The binder covers a mostly helical surface of a DUF6794 domain-containing protein from Methylococcaceae, where leucine, valine and tryptophan side chains lie among polar and charged ones. Every structure and binding outcome here comes from computation, not from experiment.

The target sequence: MAKNWSDLKLELSQPPCSIDQAVERLLLVLNDKNKLVIAALPAENLCDLYHTIGMAIKNAWLHKPDNQLLASCGTSQPDDASSVIISELWQALQP

The starting design, an 82-residue minibinder: SRVASVQARAAYYLSLLLAGEFTDEDLEELLALEDEAEEVHAEWARRAKAGEPGGELGFRGITAALAVVRFIRDFYQSRKNN

Here is the predicted structure of the unmutated complex.
């Protein structure tokens, strides 16, 4: 049974503090069709996700000061962190 | 470019969804964006088929953005109606 938006928005309002939490959050939101499409991308095509999913990750999670998620990614640059999270999501979706 | 404009707006609405901030008013705007994204997608499909420089890259970009727009619409509508 899928959660309704009222329940989900409460969970989503708590930003992830680690790469693992960020990947878990993305897996919660993505449906099975999206997961298959992402999993099927060759590694060299992950850049196709940067302008949409990557930008959304930055906007939602990576711009606040003293950012624990950014630190978890090993960088001070949100662009680098979003690419790390996308790579980790992609790896998590591999068979 | 129109591809970049659609990509940035798709990313904006996806960020609202990820933060739990997406609303019914955002959905109305997203539906208009979907219509625009479909036009841009058709245009870049033609450019890529014609072999224009940058056509394939633009086509891949708009294809991903349209998929994101449609994902947001489906996700929100299915969860809001439950």
């Amino acid at each position: 049974m899928a959660k309704n938006w009222s329940d989900l928005k409460l969970e989503l309002s708590q930003p992830p503090c680690s790469i693992d939490q960020a990947v878990e959050r993305l897996l919660l939101v993505l449906n099975d069709k999206n997961k298959l499409v992402i999993a099927a991308l060759p590694a060299e095509n992950l850049c196709d996700l940067y302008h949409t999913i990557g930008m959304a990750i930055k906007n939602a999670w990576l711009h606040k000061p003293d950012n624990q998620l950014l630190a978890s990614c090993g960088t001070s640059q949100p662009d680098d962190a979003s690419s790390v999270i996308i790579s980790e999501l992609w790896q998590a979706l591999q068979p | 470019s129109r591809v970049a404009s659609v990509q940035a707006r798709a990313a904006y609405y996806l960020s609202l969804l990820l933060a739990g901030e997406f609303t019914d008013e955002d959905l109305e705007e997203l539906l208009a964006l979907e219509d625009e994204a479909e036009e841009v997608h058709a245009e870049w499909a033609r450019r890529a088929k014609a072999g224009e420089p940058g056509g394939e890259l633009g086509f891949r970009g708009i294809t991903a953005a349209l998929a994101v727009v449609r994902f947001i619409r489906d996700f929100y509508q299915s969860r809001k109606n439950n």

The binder's first helix lies along the target from His51 to Trp61. Its third helix reaches from target Asp48, past Val29 and Asn34, to Trp5. Each step makes one swap in the incumbent, the best design so far.

Q: What does A10H do in the binder's first helix?

A: Predicted affinity falls sharply, and the starting design stays. Ala10 only grazes target Thr52, whereas histidine presses against it, and binder Val68 loses its own contact with that threonine. The larger ring may crowd a spot that suits a small side chain.

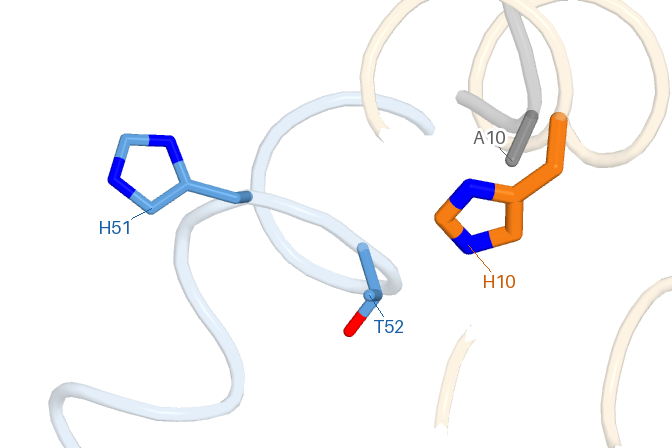
A10H beside target His51 and Thr52, with the old side chain gray, the new one orange and target residues blue. The close-ups each come from a single predicted structure, whose polar contacts are dashed; the description keeps to bonds found in a majority of the models.

Q: How does A67N fare in the third helix?

A: It is expected to enhance affinity and becomes the incumbent. Ala67 has no steady partner, while asparagine lightly touches target Asn34 and Val37. Binder Leu18, Arg60 and Val68 also gain contact with target Ala60, Asp48 and Ile53, respectively, so the benefit may come from better overall seating.

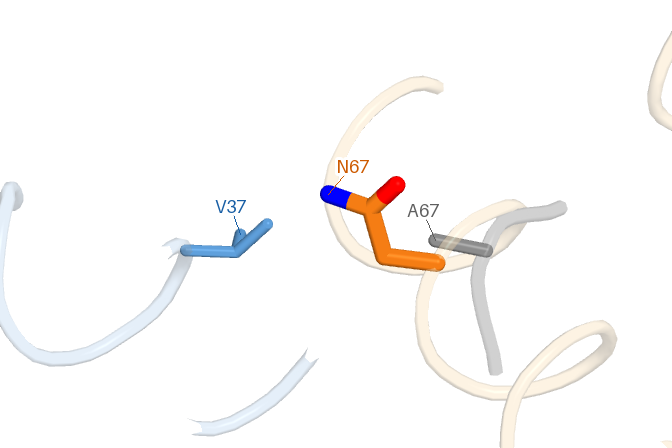
A67N near target Val37.

Q: What about F71S, one turn along that helix?

A: The swap is computed to be favorable and is carried forward with A67N. Phenylalanine rests against target Leu30, Asn34 and Ile53. Serine gives up Ile53, keeps Leu30, and hydrogen-bonds to target Asn31, both side chain and backbone, and to Asn34. Binder Asn67 gains a backbone hydrogen bond with that same Asn34. A small hydroxyl group seems to suit these amides, even though binder Arg70 now sits near the like charge of target Lys33.

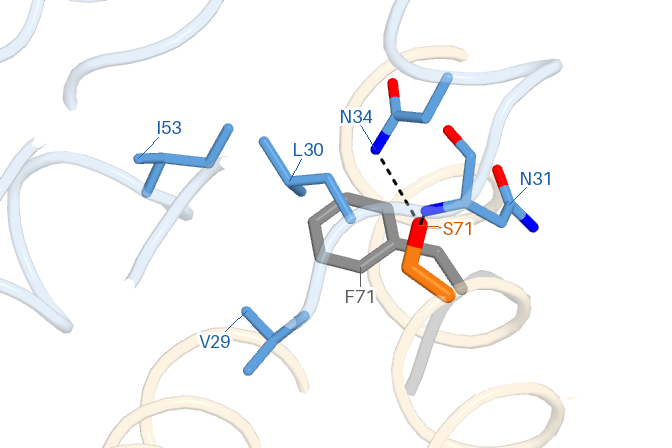
F71S among target Val29, Leu30, Asn31, Asn34 and Ile53.

Q: What follows from R79M, near the end of the third helix?

A: Predicted affinity holds about level, so the incumbent keeps Arg79. Methionine reproduces arginine's contacts with target Trp5 and Leu8, including the backbone-to-backbone hydrogen bond with Trp5. The positive charge appears dispensable.

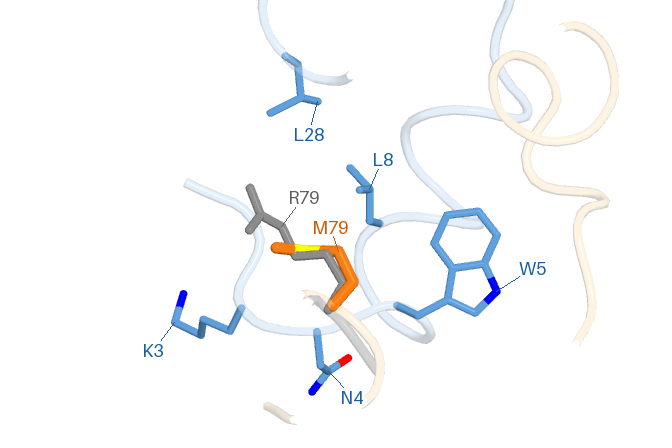
R79M with target Trp5, Leu8 and their neighbors.

Q: And R79A, which shortens the same side chain?

A: It is predicted to be harmless, but is not kept. Alanine loses target Leu8 while retaining the contact and backbone bond with Trp5. Binder Phe75 trades target Trp5 for Met1 and Leu12. A long side chain seems unnecessary here.

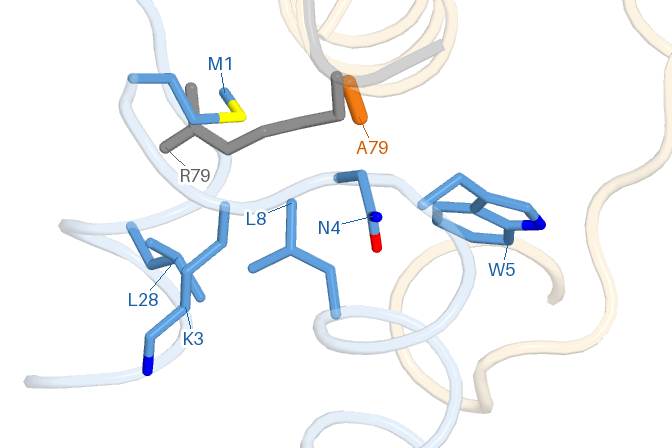
R79A with target residues including Met1, Trp5 and Leu8.

Q: What does L18D do in the first helix?

A: It is expected to reduce affinity greatly and is set aside. Leu18 nestles among target Leu26, Val29, Ala56, Ala60 and Trp61. The aspartate variant cannot be placed reliably, so its contacts are unknown, but burying a carboxylate among nonpolar groups is probably costly.

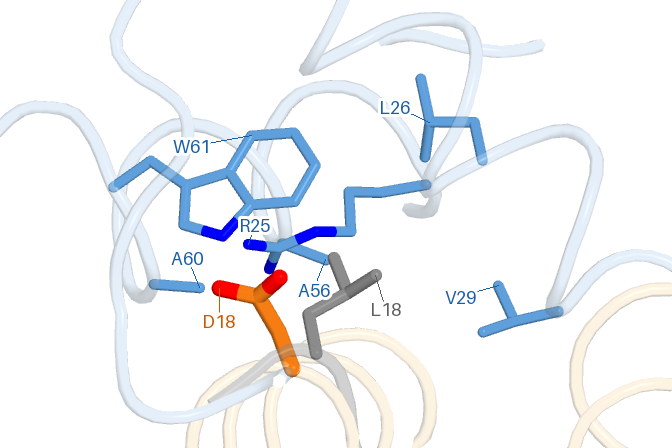
L18D laid onto the incumbent's pose, near target Leu26, Val29 and Trp61.

Q: What if the charge is positive, as in L18R?

A: This too is computed to be strongly unfavorable, and leucine stays. No dependable bound arrangement emerges. Arginine is long as well as charged, and both traits plausibly suit leucine's hydrophobic pocket poorly.

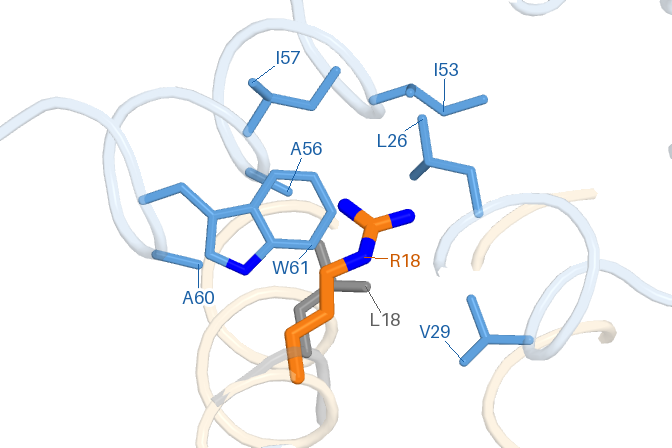
L18R overlaid on the incumbent's pose, near target Val29, Ile53 and Trp61.

Q: How does the neighboring position take A19S?

A: The swap is computed to be neutral, leaving the incumbent in place. Ala19 skims target Leu12 and Ser13, and serine adds only a faint touch on Ala60. Binder Arg79 gains a hydrogen bond to the backbone of target Lys3, without evident benefit.

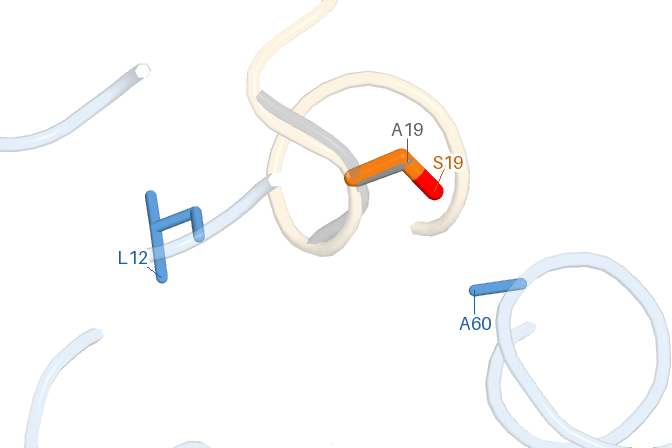
A19S beside target Leu12 and Ala60.

Q: And a branched hydrocarbon there, A19I?

A: Predicted affinity hardly moves, and alanine stays. Isoleucine leans on target Ala60 in place of alanine's light contacts, and binder Arg79 again bonds to target Lys3. This position probably lies on the rim of the interface, where added bulk earns little.

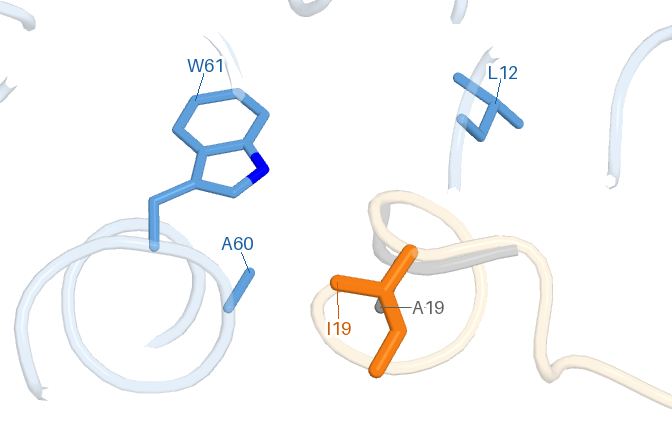
A19I beside target Leu12, Ala60 and Trp61.

Q: What happens when R79E reverses a charge in the third helix?

A: The reversal is predicted to be harmless, though it is not adopted. Glutamate still lies against target Trp5 and Leu8 but lacks arginine's backbone bond, and binder Leu17, Phe22 and Phe75 lose their packing against that tryptophan. The contacts do not explain why these losses cost so little.

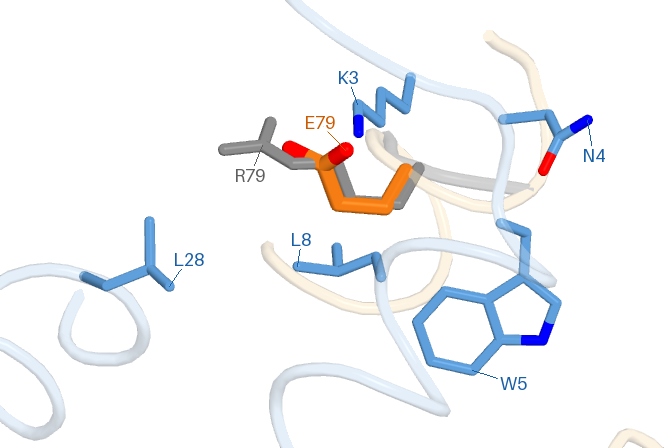
R79E with target Trp5, Leu8 and nearby residues.

Q: How does L18Q, an uncharged swap in the first helix, compare?

A: It is predicted to be very harmful, so Leu18 remains. The variant has no trustworthy placement on the target. Because glutamine is neutral, charge alone cannot explain the results at this position. The likelier common cause is a polar group replacing leucine in a nonpolar pocket.

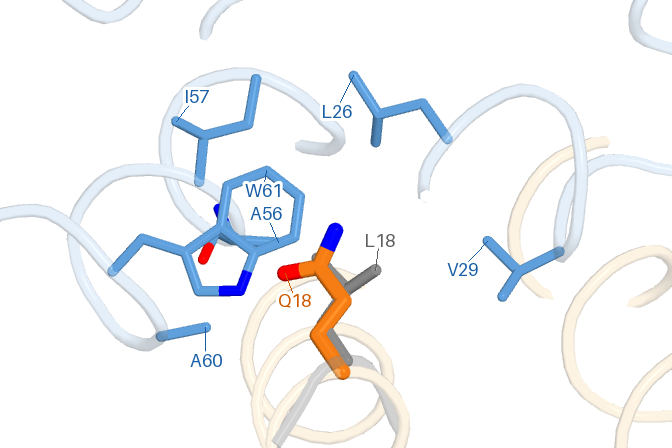
L18Q superimposed on the incumbent's pose, near target Leu26, Ala56 and Trp61.

Q: What comes of K80R in the third helix?

A: Affinity is expected to stay about the same, and the incumbent stands. Lysine rests on target Trp5, which arginine merely brushes, while binder Arg79 picks up target Asn4. These shifts may be minor or may cancel.

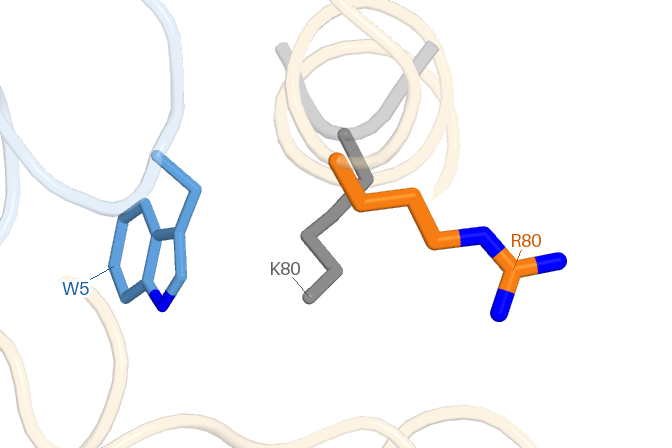
K80R beside target Trp5.

Q: And K80I, which removes that charge?

A: It is computed to be neutral and is not retained. Isoleucine meets target Trp5 as lysine does, and binder Arg79 bonds to the backbone of target Lys3. The hydrocarbon part of either side chain presumably serves the ring equally well.

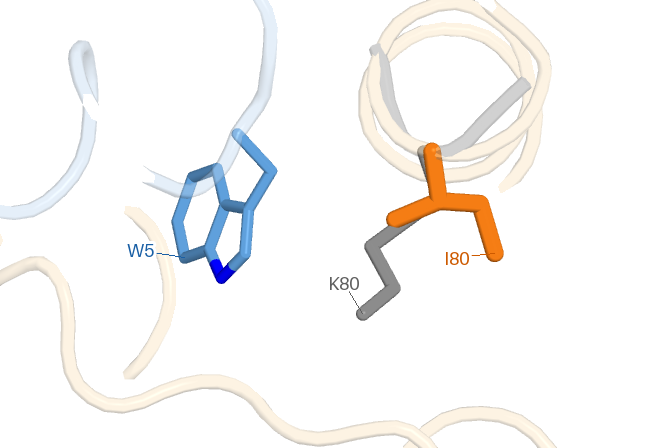
K80I beside target Trp5.

Q: What does A19Q bring to the first helix?

A: Predicted affinity is essentially unchanged, so alanine stays. Glutamine reaches target Ala60 and hydrogen-bonds to target Lys64, and the bond from binder Arg79 to target Lys3 appears again. Exposed hydrogen bonds compete with water, which may be why these add so little.

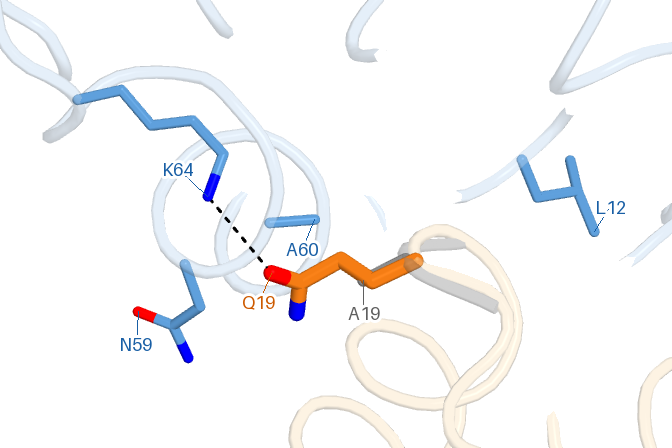
A19Q with target Leu12, Asn59, Ala60 and Lys64.

Q: How does D74F play out in the third helix?

A: The swap is predicted to be harmless, without displacing the incumbent. Aspartate hydrogen-bonds to target Asn31, while phenylalanine scarcely reaches it. Binder Arg79 gains its bond to target Lys3. The aspartate's bond appears optional.

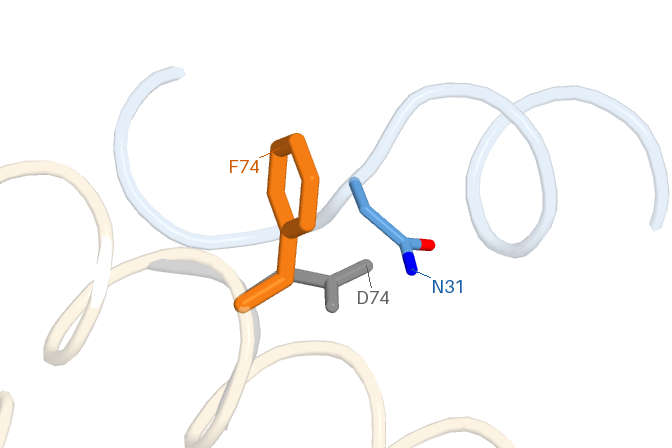
D74F beside target Asn31.

Q: What about G20W, in the loop after the first helix?

A: It is computed to be neither favorable nor unfavorable, and glycine stays. Gly20 only grazes target Trp5, Lys9 and Leu12. Tryptophan lies against these and Leu8, with hydrogen bonds from its backbone to target Lys9 and from its side chain to the backbone of target Leu12. Binder Arg79 also bonds to target Lys3. The contacts alone do not explain why nothing is gained.

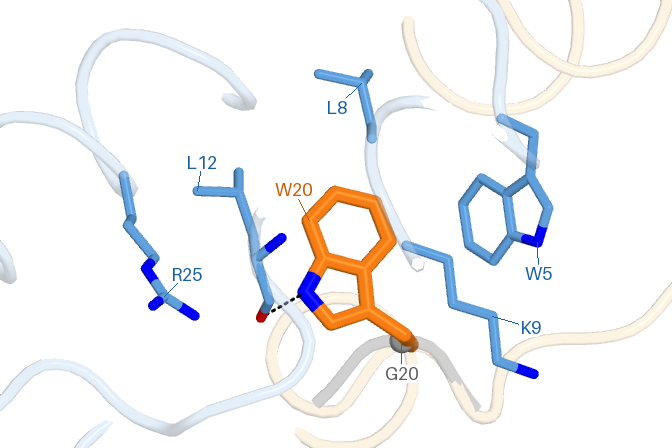
G20W among target Trp5, Leu8, Lys9, Leu12 and Arg25.

The best design in the series carries A67N and F71S. Its interface is modelled with confidence, and its predicted affinity is far above that of the start.

Its sequence: SRVASVQARAAYYLSLLLAGEFTDEDLEELLALEDEAEEVHAEWARRAKAGEPGGELGFRGITAALNVVRSIRDFYQSRKNN

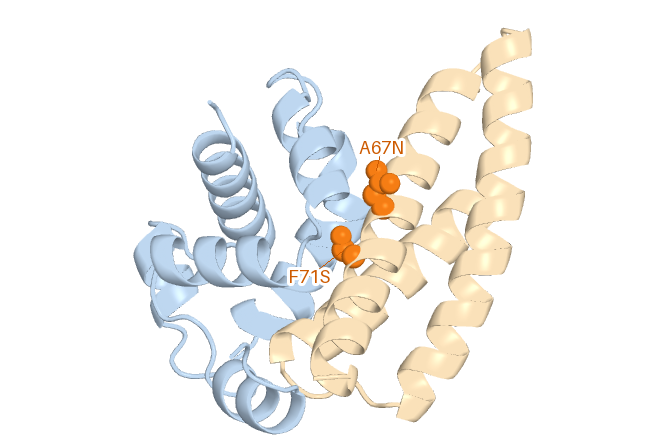
The whole final complex, with the target pale blue, the binder pale orange and side chains that differ from the start as orange spheres.

The predictions favor a binder that pairs a hydrophobic anchor with a polar patch. The anchor is binder Leu18, seated among target Leu26, Val29, Ala56, Ala60 and Trp61. The patch is binder Asn67 and Ser71, compact hydrogen-bonding residues facing target Asn31 and Asn34. Binder position 10, next to target Thr52, does much better with alanine than with histidine, the only alternative tried.

Binder positions 19, 20, 74, 79 and 80 tolerate every swap tried, and extra contacts there bring no clear predicted gain. Other modelled contacts, such as those of binder Leu14, Phe22 and Phe75, are not tested by any swap at those positions. What the predictions argue against is a charged or polar side chain at binder position 18 and, judging from one comparison each, a bulky ring at position 10 or 71.